Designing a minibinder against an Acidihalobacter HIT domain protein

A phenylalanine sits in a loop of our target, a HIT domain-containing protein from Acidihalobacter, with a helix and several charged residues nearby. Two helices of a 73-residue minibinder lie against it. Every structure and outcome here is a computer prediction, and none comes from an experiment.

Target sequence: MNAFTLDSRLAQDCHRMGRLPFSELLLMNNADYPWFILVPRTRETELYALEPALQAGLMTEVNRVAAFVKTACSQVEKLNVAAIGNIVRQLHVHVVGRHEKDPAWPGVVWGTTVRNTYTSEALARLRAQLHSAHLPGFTPLPD

Starting binder: MTPEEIQHAEEEIEAPGFYEVLEKQLKLAKKRGVKAVKEAAESFRKLLWQWSPAMQKEMLAEMKRIEDRVIAQ

Structure prediction before any mutation:
């Protein structure tokens, strides 16, 4: 049986929010942005190499998380969606809510310094919002 | 509960989301014909390794029902 293991740097830098049918859902521990990461359960490192079913499942989940970010985070004016991977080679897709007053605007957030991390209270509120979104097949992880 | 029993219970919550994506993709594939439906279904079957053995058995049965229904439409 193949096993899926989350990259240690992703695990260190992110809160694990839960499981979706095709991916793990993470929240980057940078409270300046609503910054989610989806990690498809695969050993492939590139999107083009994924099984077609996993490509479809992953994109569906990216879109659902993106819609959640736009709905749940009233300041968000624009989404940035990217797969980079220059440092962490495990395939992962960022979904980041942006607005004109955020610290990196109009630049990208990749490679920027973390200024603020989530408090327990802010993280709990976001977990509750995510749970209430009823994302199909989402299994939340406890705090 | 054992770790295996916990995993299976969580998988029963997740699996409907998997079937939703499967059915949508099979319906899209049907526009290209039955061969395309069968190929798409096979691609989804290749993802089952991440699920527990007990859940794989349940999912194969449900996936076959969905596939057969889409082909028959």

Each trial mutates the best binder so far, called the template, and is compared with it.

Q: The binder's Met55, in its third helix, makes no lasting contact with the target. Is the Met55 to Ala variant a stronger predicted binder than the template?

A: No, about equivalent. Ala55 also stays off the target, which probably explains the tolerance. The binder's Glu10 and Glu14 lose their contacts, while its Trp49 picks up target Phe4. The template stays.

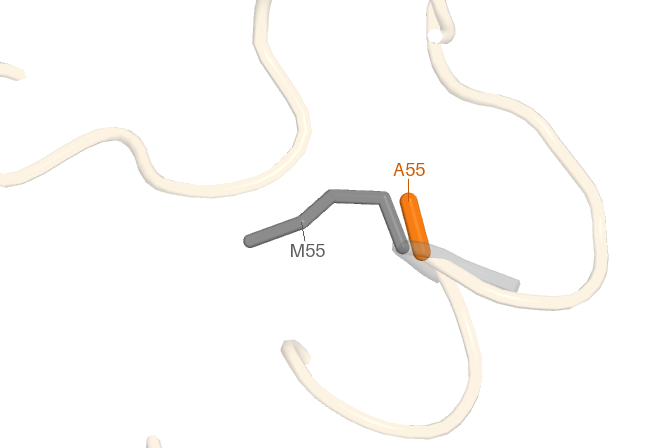
Met55 to Ala, with the old side chain gray and the new one orange; target residues, otherwise blue, are too distant to appear. These views use one predicted model apiece and draw its polar contacts as dashes; the text follows the consensus of the predictions, so the two can differ.

Q: Phe18, in the binder's first helix, rests against that loop phenylalanine, target Phe22. Does Phe18 to Leu retain, exceed or fall short of the template's predicted binding?

A: It falls short. Leucine still reaches Phe22, but may cover it less well than a broad aromatic ring. Binder Trp49 also slips off target Arg41.

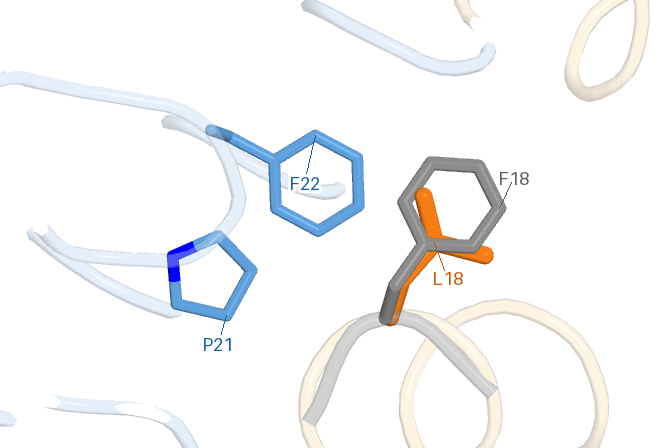
Phe18 to Leu beside target Pro21 and Phe22.

Q: In the first helix, Glu14 forms a salt bridge with target Arg19, Phe18 meets target Phe22, and Val21 meets target Phe22 and Thr60. Do Glu14 to Asn, Phe18 to Val and Val21 to Ala reduce predicted affinity?

A: Yes, it seems to drop sharply. Asn14 only grazes the target, Val18 moves to target Pro21, and Ala21 keeps just Phe22. The salt bridge from binder Glu20 to target Arg64 also goes. Three smaller side chains probably leave this face underfilled.

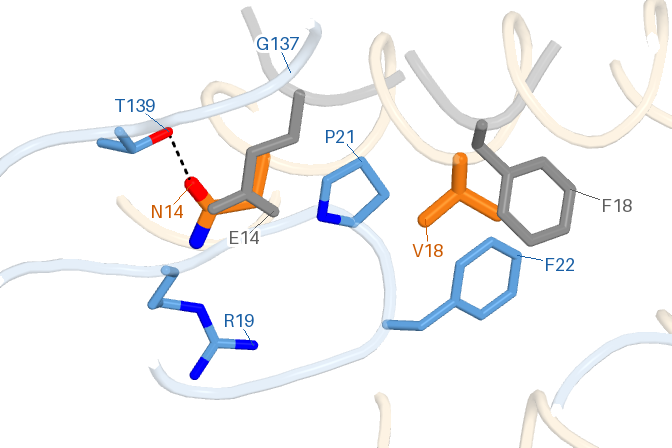
Glu14 to Asn and Phe18 to Val near target Arg19, Pro21, Phe22 and Thr139.

Q: The first helix's Glu10 and Gln25 touch target Thr139 and Ala56 respectively, while Ser52, in a binder loop, has no regular partner. Is a variant with Glu10 to Asn, Gln25 to Ala and Ser52 to Thr predicted to bind more strongly?

A: No, far more weakly. The binder shifts position, Asn10 just brushes target Arg19, and neither Ala25 nor Thr52 holds a contact. Losing the support at Ala56 may matter, but the mutations cannot be separated here.

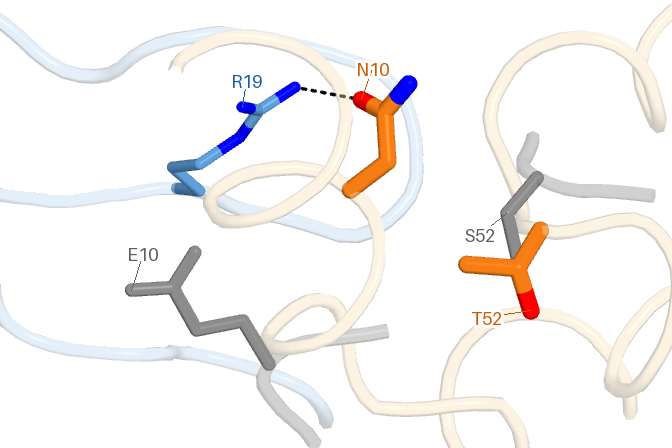
Glu10 to Asn and Ser52 to Thr with target Arg19, the old binder overlaid on the new pose.

Q: Glu10 lies against target Thr139 and Phe18 against target Phe22, while the third helix's Gln56 has no stable contact. With Glu10 to Ile, Phe18 to Leu and Gln56 to Asn, does modelled binding match, exceed or fall short of the template's?

A: It falls far short, and the binder cannot be placed reliably. Leu18 is already unfavorable alone, and the other mutations seem to add to the cost.

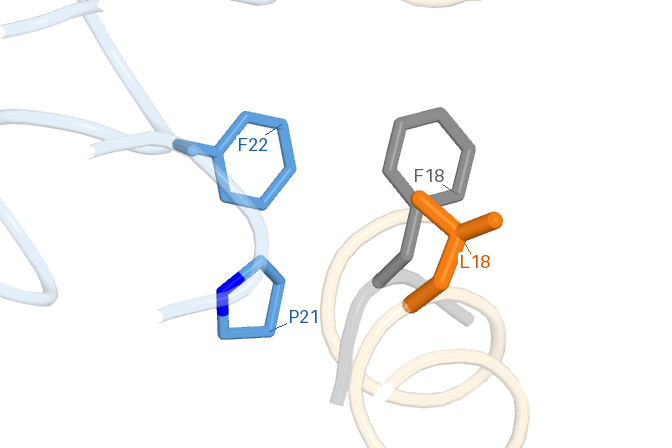
Phe18 to Leu near target Pro21 and Phe22, with the variant overlaid on the earlier pose.

Q: Lys46, in the second helix, lies along target Glu51 and forms a salt bridge with it. Does Lys46 to Leu reduce computed affinity?

A: Yes, it seems to decrease. Leu46 hardly reaches Glu51, and binder Leu47 loses its contact there too. An uncharged, branched side chain is probably a poor partner for this carboxylate.

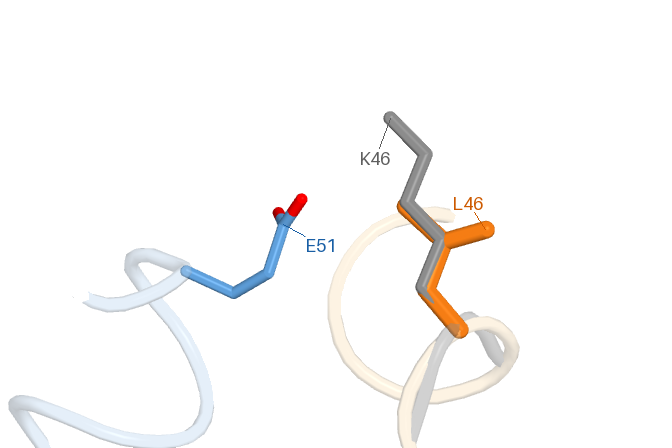
Lys46 to Leu beside target Glu51.

Q: The first helix's Ile13 skims target Gly137 through Thr139, Gln25 touches target Ala56, and the second helix's Gln50 hydrogen-bonds to target Arg41. Do Ile13 to Gln, Gln25 to Tyr and Gln50 to Tyr make a stronger predicted binder?

A: No, a much weaker one, with no dependable placement on the target. Bulky tyrosines may not fit where the glutamines sit, though there are no contacts to confirm this.

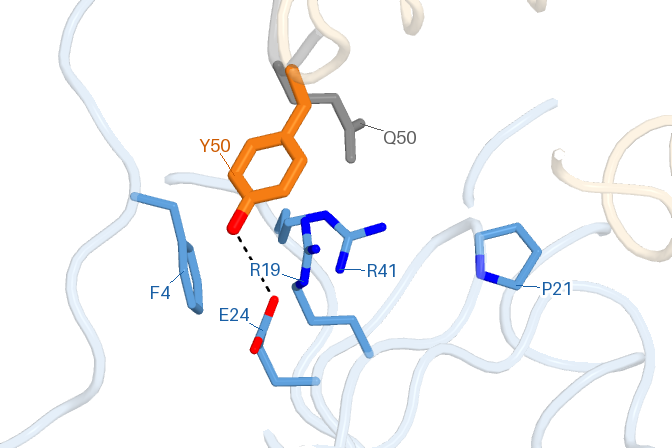
Gln50 to Tyr among target Phe4, Arg19, Pro21, Glu24 and Arg41.

Q: Glu14 leans on target Arg19 and pairs with its charge. Does Glu14 to Gln retain, exceed or fall short of the template's predicted binding?

A: It roughly retains it, and the template stays. Gln14 turns to target Thr139, resting against it and making a hydrogen bond that plausibly offsets the lost salt bridge.

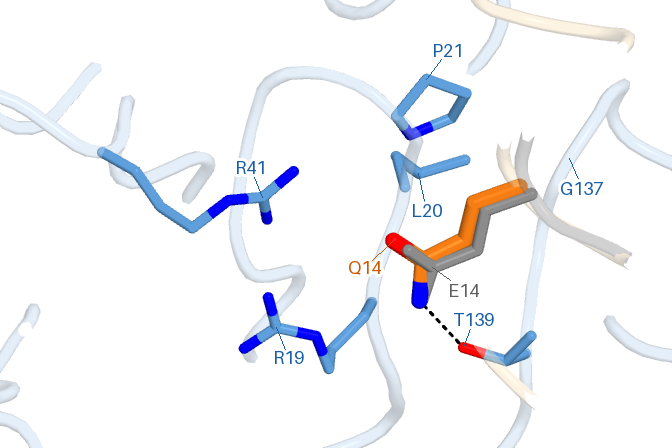
Glu14 to Gln near target Arg19, Pro21, Arg41 and Thr139.

Q: The binder's Phe18 sits against target Phe22. Does Phe18 to Lys reduce predicted affinity?

A: Yes, it seems to fall steeply, and no trustworthy complex emerges. Burying a charge on this nonpolar patch is probably costly. The predictions here prefer phenylalanine, then leucine, then lysine.

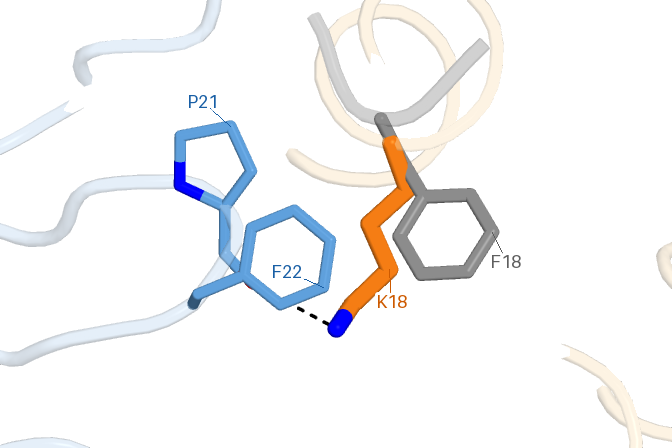
Phe18 to Lys beside target Pro21 and Phe22.

Q: Glu14 pairs with target Arg19 and Lys46 with target Glu51, while the second helix's Ser43 hydrogen-bonds to Glu51 and the backbone of target Ala53. Is a variant with Glu14 to Lys, Ser43 to Met and Lys46 to His a stronger predicted binder?

A: No, far weaker, and its position is uncertain. Lys14 may repel the arginine, methionine lacks serine's hydroxyl, and histidine is mostly uncharged. Any of these could contribute.

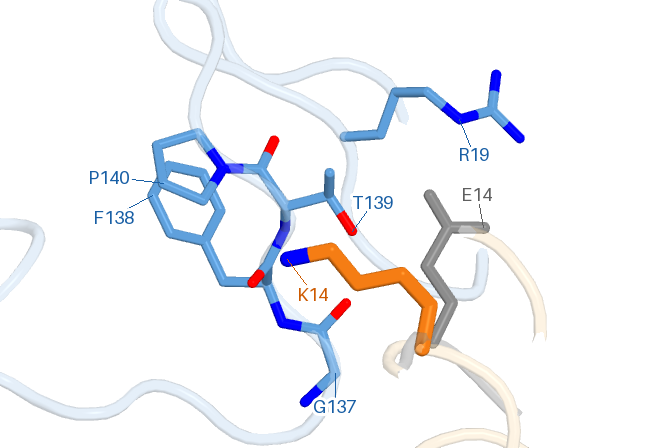
Glu14 to Lys near target Arg19 and Gly137 through Pro140, with the variant overlaid on the earlier pose.

Q: Glu10 touches target Thr139, Ile13 skims the same loop, and the second helix's Ala40 has no consistent partner. With Glu10 to Asn, Ile13 to Ser and Ala40 to Met, does modelled binding match, exceed or fall short of the template's?

A: It exceeds it, and this variant becomes the template. Asn10 keeps Thr139, Ser13 grazes target Gly137, and Met40 reaches target Pro52. Binder Trp49 gains target Phe4, while binder Glu14 and Leu47 lose their packing against target Arg19 and Glu51 respectively. The long, nonpolar methionine on a proline ring is a plausible source of the gain, but it is not tested alone.

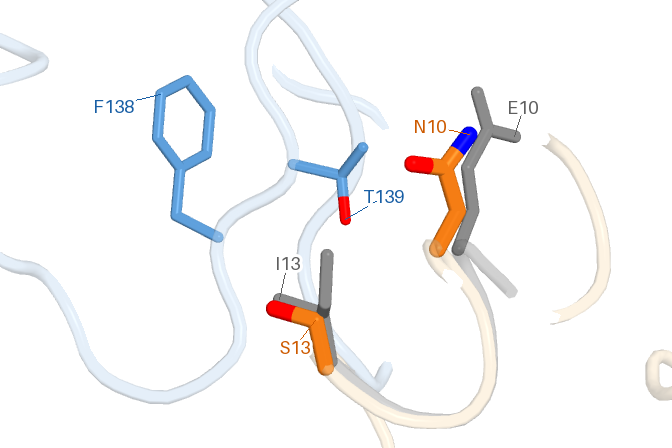
Ile13 to Ser and Glu10 to Asn beside target Phe138 and Thr139.

Q: Trp51, in the binder loop after the second helix, only brushes target Pro21. Does Trp51 to Tyr reduce computed affinity?

A: No, it seems to increase, and Tyr51 joins the template. The tyrosine touches target Arg19 and Pro21 only lightly, but binder Glu14 settles against Arg19 again. Binder Gln50 gains a hydrogen bond to Arg19 while giving up packing against target Arg41. The smaller ring may leave these neighbors room to engage Arg19.

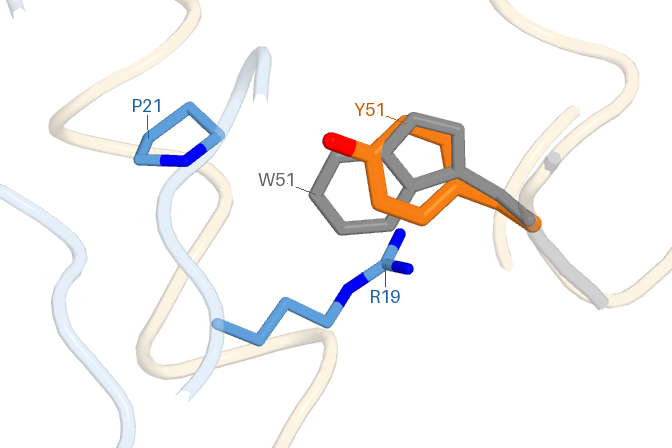
Trp51 to Tyr beside target Arg19 and Pro21.

Q: Glu14 now rests on target Arg19 and Pro21 and forms salt bridges with target Arg19 and Arg41. Is the Glu14 to Gln variant a stronger predicted binder than this template?

A: No, weaker. Binder Gln14 and Ser13 hydrogen-bond to target Thr139, but the salt bridges vanish, as does binder Gln50's bond to Arg19. The same mutation is neutral in the starting design, so the charge probably matters more once it engages both arginines.

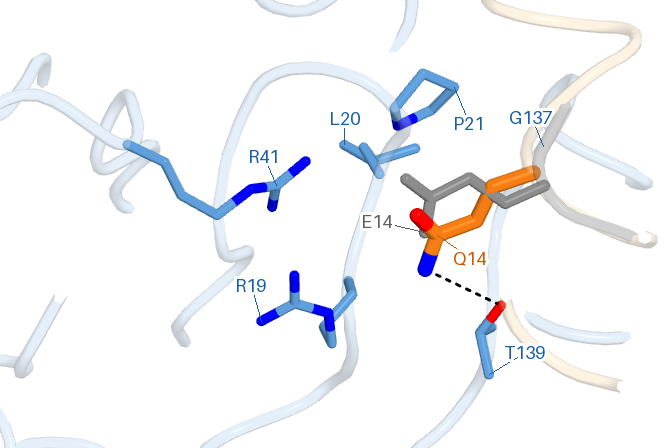
Glu14 to Gln among target Arg19, Pro21, Arg41 and Thr139.

Q: Leu47, in the second helix, nestles among target Phe22, Ala53 and Leu54. Does Leu47 to Tyr retain, exceed or fall short of the template's predicted binding?

A: It falls short. Tyr47 keeps Phe22 and Leu54 and hydrogen-bonds to the backbone of target Phe22 and Arg41, and other binder residues gain contacts too. It does lose Ala53, so leucine may simply fit better, but the contacts do not clearly explain the result.

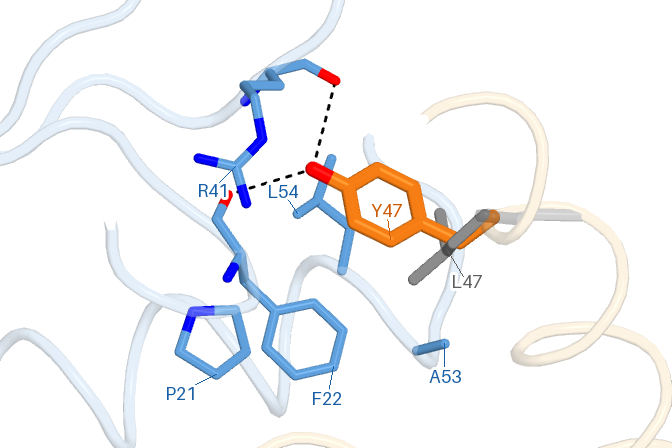
Leu47 to Tyr among target Pro21, Phe22, Arg41, Ala53 and Leu54.

Q: Gln25 touches target Ala56, while the second helix's Phe44 and Leu47 both cover target Phe22 and Ala53. Do Gln25 to Glu, Phe44 to Ala and Leu47 to Glu reduce predicted affinity?

A: Yes, it seems to drop greatly, leaving no convincing bound arrangement. Removing a ring and adding charge probably disrupts the hydrophobic center of the interface.

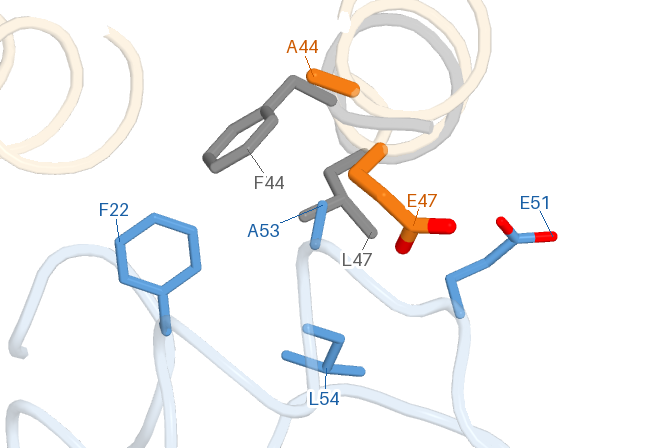
Leu47 to Glu and Phe44 to Ala near target Phe22, Glu51, Ala53 and Leu54, with the variant overlaid on the earlier pose.

Q: Met1, at the binder's tip, and His8, in its first helix, have no lasting target contacts, while Glu14 bridges target Arg19 and Arg41. Do Met1 to Lys, His8 to Tyr and Glu14 to Gln make a stronger predicted binder?

A: No, a weaker one. Lys1 and Tyr8 stay off the target, Gln14 makes only glancing contacts, and binder Gln50 loses its bond to Arg19. New hydrogen bonds link binder Gln7's backbone to Arg19 and binder Ser13 to target Thr139. Since Gln14 alone is also unfavorable in this template, it is the likeliest cause.

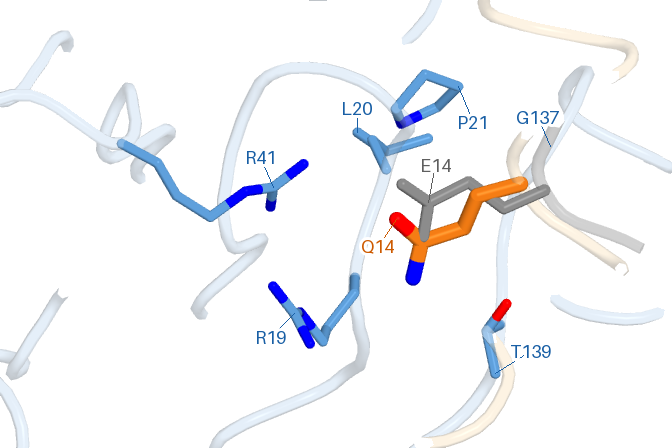
Glu14 to Gln with target Arg19, Leu20, Pro21, Arg41, Gly137 and Thr139.

Q: Gln25 meets target Ala56, Phe44 covers target Phe22 and Ala53, and the second helix's Trp49 spreads over target Asn2, Ala3, Phe4 and Arg41. With Gln25 to Trp, Phe44 to Val and Trp49 to Asp, does modelled binding match, exceed or fall short of the template's?

A: It falls far short, and the binder finds no reliable position. Losing two broad aromatic surfaces probably hurts, and Trp25 may crowd the target's helix.

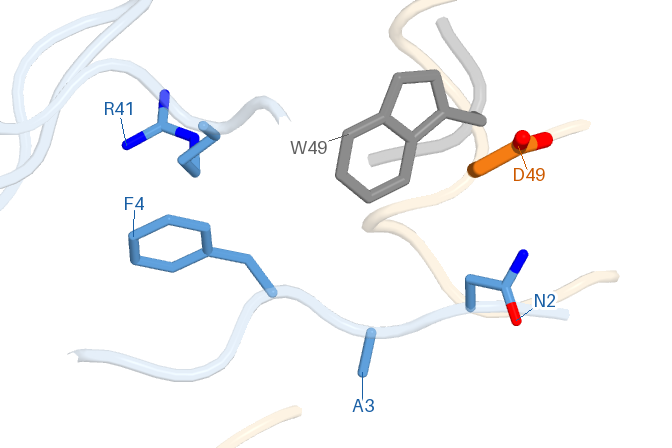
Trp49 to Asp beside target Asn2, Ala3, Phe4 and Arg41.

The best design overall carries Glu10 to Asn, Ile13 to Ser, Ala40 to Met and Trp51 to Tyr, and is predicted to bind far better than the starting binder.

Final binder: MTPEEIQHANEESEAPGFYEVLEKQLKLAKKRGVKAVKEMAESFRKLLWQYSPAMQKEMLAEMKRIEDRVIAQ

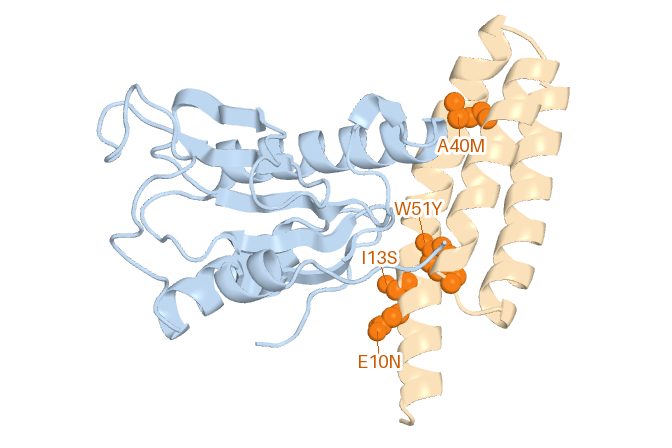
The final complex, with the target pale blue, the binder pale orange and the side chains that differ from the start as orange spheres.

The predictions favor a hydrophobic cluster around target Phe22, supplied by binder Phe18, Val21, Phe44 and Leu47. Single mutations support an aromatic ring at position 18 and leucine over tyrosine at 47. The case for the binder's Val21 and Phe44 rests on combined mutations, as does that for its Gln25 on target Ala56, Met40 on target Pro52 and Trp49 across the target's N-terminus.

Around this center, the predictions favor matched polar partners. Binder Glu14 and Gln50 face target Arg19 and Arg41, with tyrosine preferred to tryptophan at binder position 51, while binder Ser43 and Lys46 face target Glu51. They argue against shrinking the hydrophobic side chains, putting charge among them, or removing the charge from Lys46 or from a Glu14 that engages both arginines.